# Minibinder variants against the copper-sensing repressor CsoR

The target is CsoR, a copper-sensing transcriptional repressor from Actinomycetes. The site is a mostly helical surface that mixes hydrophobic and charged side chains.

Target sequence: MTPEALESERAQAQKRALNRLKRARGQLDAVIRAVEEGRRCSDIVTQLAAVNSALQRAGFSVISSTMRDCASNKEQTPEDVEAQFKELEKLFLSLS

Starting binder, 92 residues: GLSPEEEQEARRQFFLRVANFVKSFGNSYKEEVAASPKPPDEEAVAQADRFIELARAVEAAAGDPEALRREYDNLIEGLRRLFRLWYRAYSQ

In silico complex, binder last:
């Protein structure tokens, strides 16, 4: 894979993560309005669950992008790579 | 702090929460692949399916503390293996 193709894929991954975050923000804004309007609790909680799912998907994109960055860094030792895997594991579990 | 029984229940709830999160991760990846115009990466889809199966094994063990811990350890090893696979794929 050429350096240009790698940079384009990285840019696309960043854009996907950003778009997912923006979508989640819009969904949260809708929940806020539903609360302000006095909508039913069950409707509000249902919408909030959708926000949680959207945030999880955004988090998956960020982790995948971070892994891509880690794999592209040729200056790392094997020990550095293992430390980064441990940090990614912690980050993955923190989203749970 | 927490009593031993409360600590065990908190641990059980944590394991089940992680399993549910892993299922969501695997399903989200499969949805992304299905929406892509590119041909699916068969190995990546298989890894997502394996993740979902590992998560289901954790959920199936919810009533047996020893089995639950064992299946959770299997899930975490699966995650570590996935990260190493991703690293190799992207570093080439």
């Amino acid at each position: 894979m050429t350096p240009e193709a790698l940079e384009s894929e990285r840019a696309q991954a960043q854009k996907r993560a950003l778009n997912r975050l923006k979508r989640a923000r819009g969904q949260l804004d809708a929940v806020i309005r539903a609360v302000e309007e006095g909508r039913r609790c069950s409707d509000i909680v249902t919408q909030l669950a959708a926000v949680n799912s959207a945030l999880q998907r955004a988090g998956f994109s960020v982790i995948s992008s971070t892994m891509r960055d880690c794999a592209s860094n040729k200056e790392q030792t094997p020990e550095d790579v293992e430390a980064q895997f441990k940090e990614l594991e912690k980050l993955f579990l923190s989203l749970s | 702090g927490l009593s031993p029984e409360e600590e065990q229940e908190a641990r059980r709830q944590f394991f089940l929460r992680v399993a549910n999160f892993v299922k969501s991760f695997g399903n989200s990846y499969k949805e992304e692949v299905a929406a892509s115009p590119k041909p699916p990466d068969e190995e990546a889809v298989a890894q997502a399916d394996r993740f979902i199966e590992l998560a289901r094994a954790v959920e199936a063990a919810a009533g047996d503390p020893e089995a639950l811990r064992r299946e959770y350890d299997n899930l975490i090893e699966g995650l570590r293996r996935l990260f190493r696979l991703w690293y190799r794929a992207y570093s080439q």

The binder faces the site with helices 1 and 3, and residues belong to the binder unless marked as the target's. All structures and outcomes here are computed rather than measured, so real binding may differ.

## Mutant 1

Of the starting design and the Y72->L/R84->K/Y90->R mutant, the better predicted binder is the starting design, by far. R84 forms a salt bridge with target E82, Y90 hydrogen-bonds to target R68, and Y72 only grazes target L93. The mutant cannot be placed reliably, and no single mutation can be blamed.

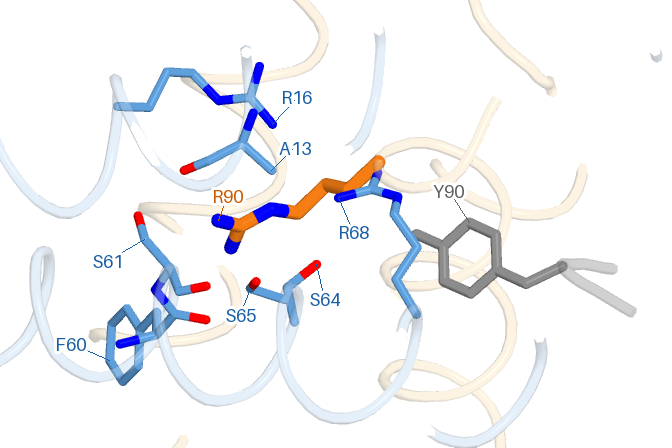
Y90->R overlaid on the earlier pose, with the old side chain gray, the new one orange and target A13, R16, F60, S64 and R68 blue. Each close-up shows one of several predicted models, with close polar atoms joined by dashes; some don't hold up in repeat predictions, and the text doesn't count them.

## Mutant 2

Adding F21->G to the binder should make binding weaker. F21, on helix 1, nestles among target Q56, F60, F92, L95 and S96. The mutant's position is uncertain, but glycine has no side chain and probably leaves this largely hydrophobic patch uncovered.

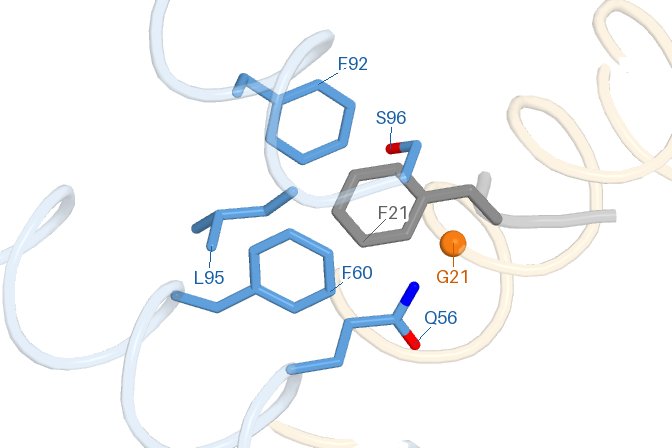
F21->G with target Q56, F60, F92, L95 and S96.

## Mutant 3

Introducing F21->R decreases the binder's predicted affinity. No dependable complex emerges. Arginine has length to spare, but its charge likely suits target F92 and L95 less well than the nonpolar ring does.

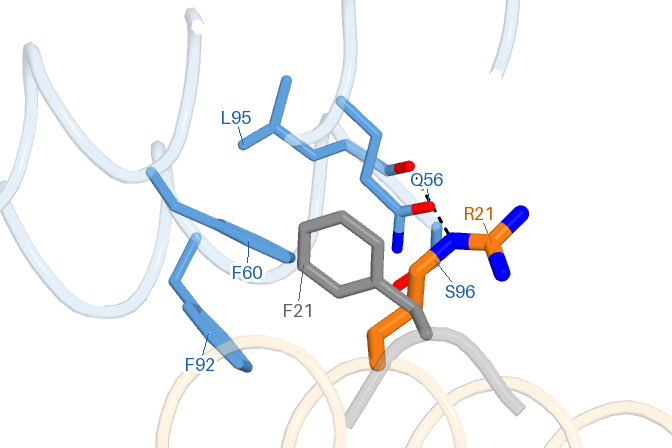
F21->R beside target Q56, F60, F92, L95 and S96.

## Mutant 4

With Y87->E in place, predicted binding falls sharply. Y87, on helix 3, rests against target C70, A71, V81 and F85. The new contacts are unresolved, but glutamate would put a smaller, charged group on this nonpolar surface, a plausible cause.

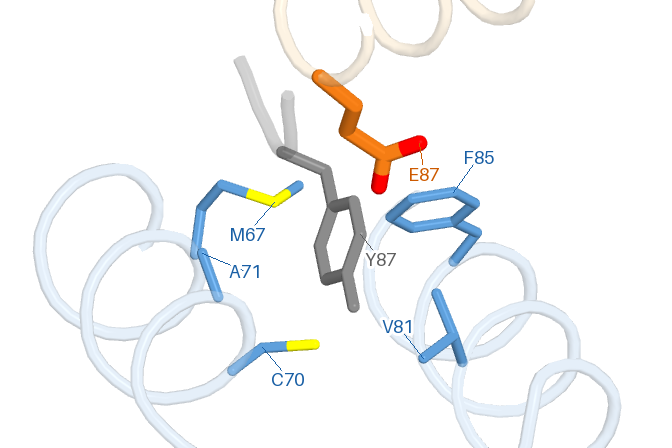
Y87->E overlaid on the earlier pose, with target M67, C70, A71, V81 and F85.

## Mutant 5

Between the best design so far and E32->I/F83->W/R84->M, the former is expected to bind better. Two salt bridges become impossible, from E32 to target R20 and from R84 to target E82. Tryptophan also adds bulk where F83 meets target M67, L88 and E89. Any of these could matter, and the mutant's placement is unclear.

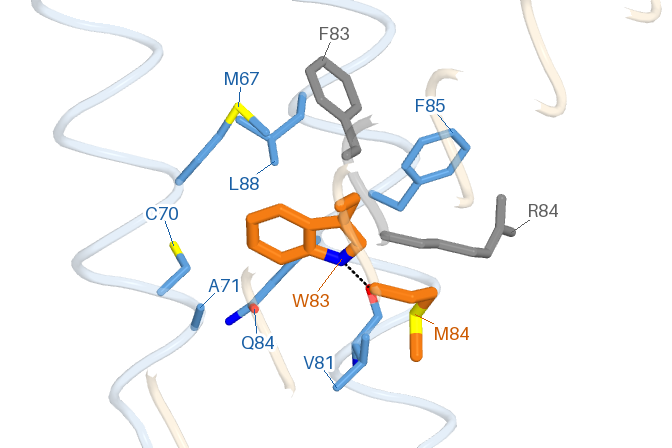
F83->W and R84->M with target M67, C70, V81, F85 and L88.

## Mutant 6

Adding F25->Y/Y72->L/L79->F should make binding much weaker. F25 lies against target F60 and L79 against target E89 and F92, while Y72 is peripheral. A ring at position 79 may crowd the interface, though three mutations and no trustworthy structure leave the cause open.

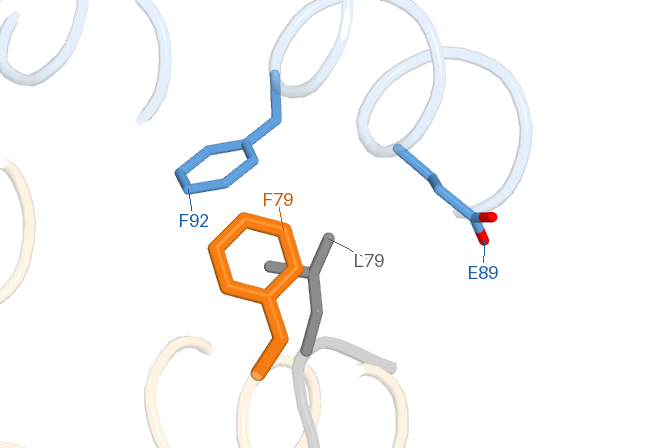
L79->F overlaid on the earlier pose, with target E89 and F92.

## Mutant 7

Introducing R80->Y/Y90->M lowers the computed affinity. Tyrosine cannot reproduce the salt bridge from R80 to target E89, and methionine lacks the ring and hydroxyl of Y90, which contacts target M67 and R68. Either loss may contribute, but the new arrangement is undetermined.

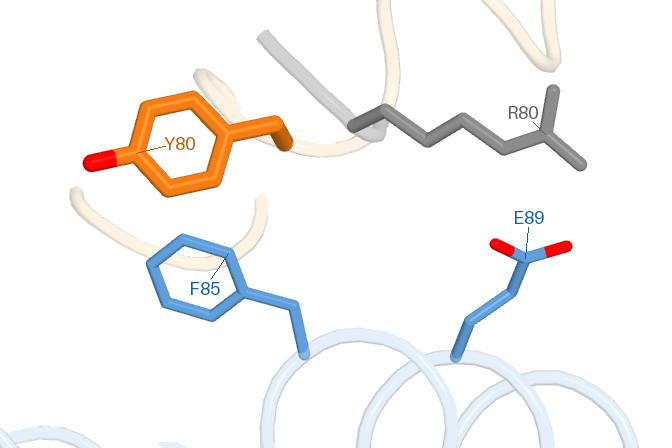
R80->Y overlaid on the earlier pose, with target F85 and E89.

## Mutant 8

With F25->L/F83->Y in place, modelled binding falls. Leucine replaces the ring facing target F60, and tyrosine brings a hydroxyl toward target M67 and L88. Burying that polar group could be costly, although the mutant has no settled pose to confirm it.

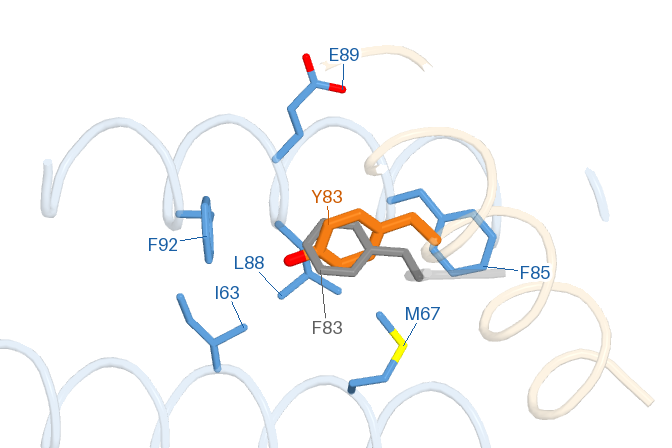
F83->Y overlaid on the earlier pose, with target I63, M67, F85, L88, E89 and F92.

## Mutant 9

Of the best design so far and F14->S/L79->K/S91->Q, the better predicted binder is the former. F14 only brushes target S96, and S91 has a backbone hydrogen bond with target K74. Swapping L79 for a charge beside target F92 is a reasonable suspect, but it is not tested alone and the new contacts are uncertain.

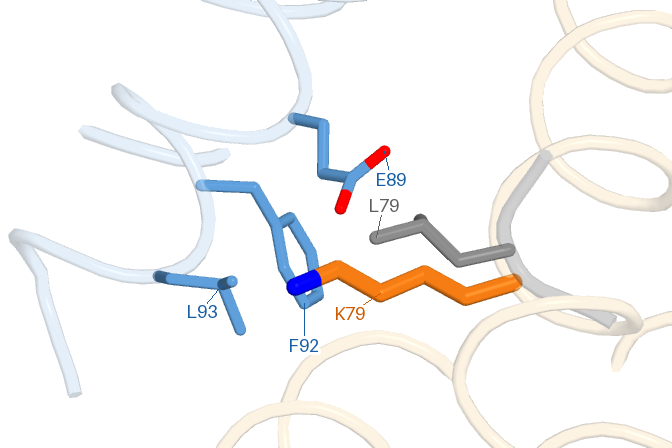
L79->K overlaid on the earlier pose, with target E89, F92 and L93.

## Mutant 10

Adding F21->Q/Y87->F should weaken binding. Position 87 keeps its ring and loses its hydroxyl, while position 21 turns polar next to target F92 and L95. The mutant does not dock convincingly, and although the glycine and arginine results point toward position 21, either mutation may contribute.

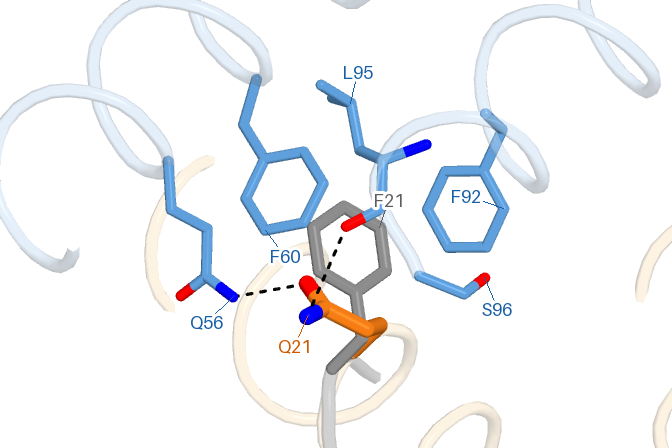
F21->Q with target Q56, F60, F92, L95 and S96.

## Mutant 11

Introducing L79->Y greatly decreases predicted affinity. Leucine fits against target E89 and F92, whereas tyrosine yields no reliable complex. The space may be too tight for an aromatic ring, which would also fit mutant 6. The starting design remains the best design so far.

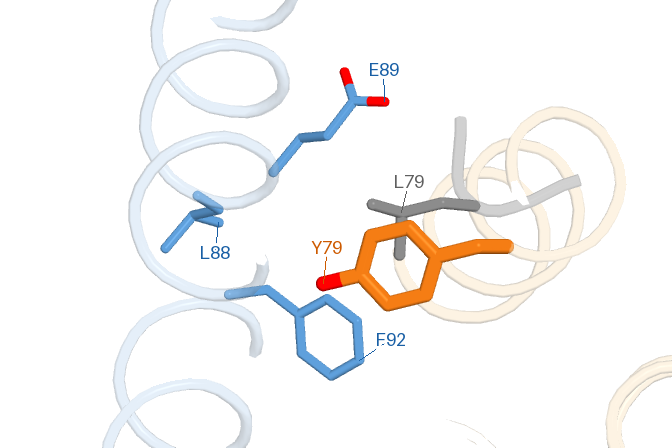
L79->Y with target L88, E89 and F92.

## Mutant 12

With F25->L/N74->D in place, predicted binding rises sharply, and both mutations are carried forward. L25 touches target R57, F60 and F92, where F25 touches only target F60. Elsewhere, F14 replaces I76 against target L93, and F83 loses contact with target E89. Position 74, on helix 3, has no lasting contact with the target before or after. This mutant alone cannot show which mutation helps.

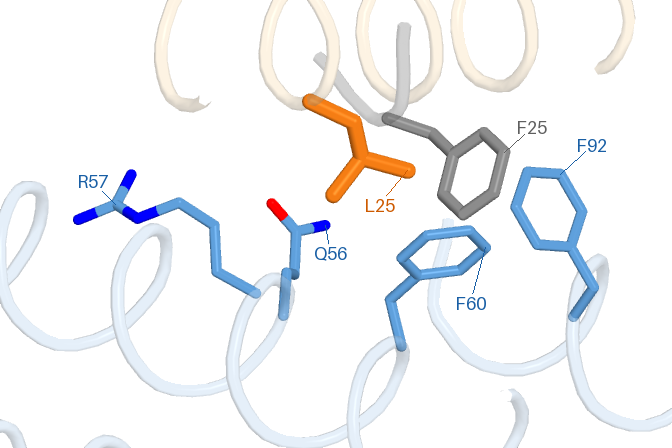
F25->L with target Q56, R57, F60 and F92.

## Mutant 13

Between the new best design so far and its R84->N mutant, the former is expected to bind far better. R84 pairs with target E82 and leans on target F85. The mutant's geometry is unresolved, but short, neutral asparagine probably supplies neither the charge nor the reach.

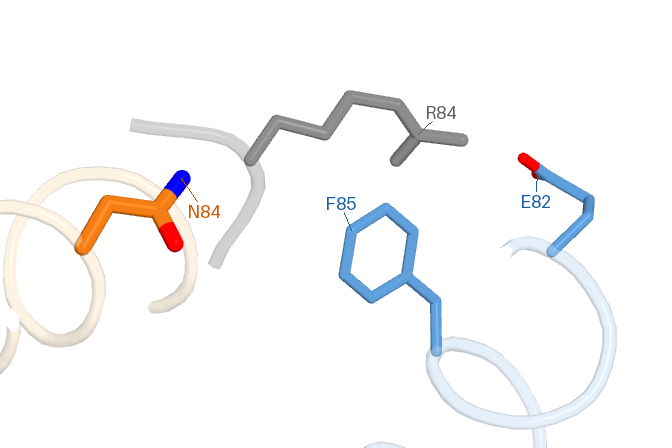
R84->N overlaid on the earlier pose, with target E82 and F85.

## Mutant 14

Adding F21->L should make binding much weaker. F21 contacts target Q56, F92, L95 and S96, but L21 keeps no consistent contact and the binder shifts on the target. In this background, which also has leucine at position 25, the smaller side chain may be unable to hold helix 1 in place.

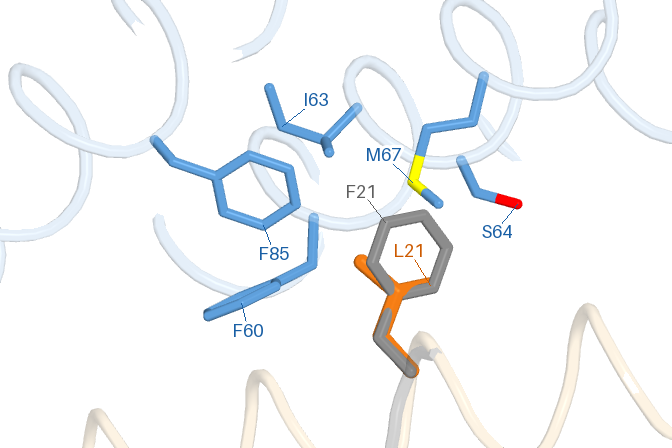
F21->L with the previous binder overlaid on the new pose, showing target F60, I63, S64, M67 and F85.

## Mutant 15

Introducing L25->F increases predicted affinity, and the mutation is kept. The ring retains target F60 and F92 and exchanges target R57 for I63, plausibly a better hydrophobic fit. S28, Y29 and E32 also close in on target F60. E32 loses its salt bridge to target R20, and F14 and S91 leave target L93 and A71, respectively.

This design differs from the start only by N74->D, so that mutation earns the credit for the gain over the start. Its contacts do not explain why.

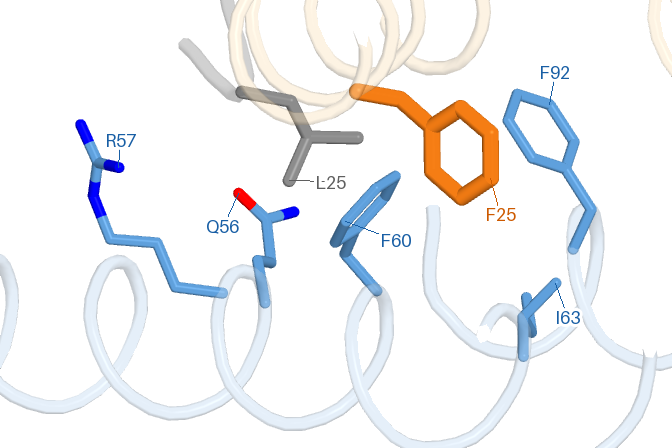
L25->F with target Q56, R57, F60, I63 and F92.

## Mutant 16

With F21->L/V22->S/W86->M in place, computed binding rises, and all three mutations are kept. L21 now preserves the contacts of F21 with target Q56, F92, L95 and S96, perhaps because F25 supports helix 1. S22 only skims target F92, which V22 presses against. M86 keeps target F60 and M67 but gives up target I63 and S64.

Elsewhere, S24 gains target Q56, F83 gains target F85 and Y90 gains target S64, while F51 loses target F92. Smaller side chains may let the helices settle better, but no one mutation can be credited.

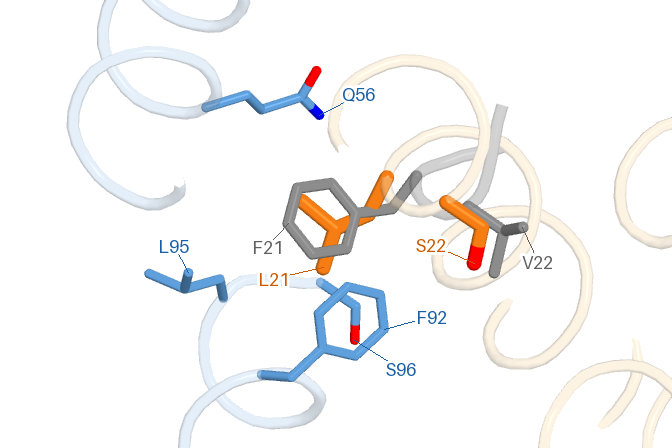
F21->L and V22->S with target Q56, F92, L95 and S96.

## The overall best design

Mutant 16 ranks highest and is predicted to bind far better than the start, with a confidently modelled interface. It carries F21->L/V22->S/N74->D/W86->M.

Final sequence: GLSPEEEQEARRQFFLRVANLSKSFGNSYKEEVAASPKPPDEEAVAQADRFIELARAVEAAAGDPEALRREYDDLIEGLRRLFRLMYRAYSQ

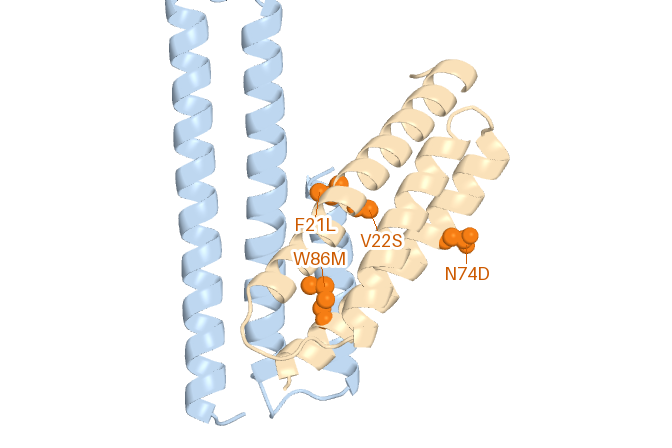
The final complex, with the target pale blue, the binder pale orange and side chains that differ from the start as orange spheres.

## What CsoR wants from a binder

The predictions favor a hydrophobic center bordered by charge pairs. On helix 1, they favor a sizeable nonpolar residue at position 21, facing target F92 and L95, and phenylalanine over leucine at position 25, facing target F60, I63 and F92. Leucine at 21 depends on context and succeeds here only alongside F25, S22 and M86.

On helix 3, the favored design sets L79 against target F92 and spreads F83, M86 and Y87 over the surface around target M67 and F85. R80 and R84 pair with target E89 and E82, and Y90 hydrogen-bonds to target S64. Single mutations support L79, R84 and Y87 most directly. Aspartate is favored at position 74, despite having no steady contact with the target.

The predictions argue against glycine or arginine at position 21, an aromatic ring at 79, a short neutral residue at 84 and a negative charge at 87.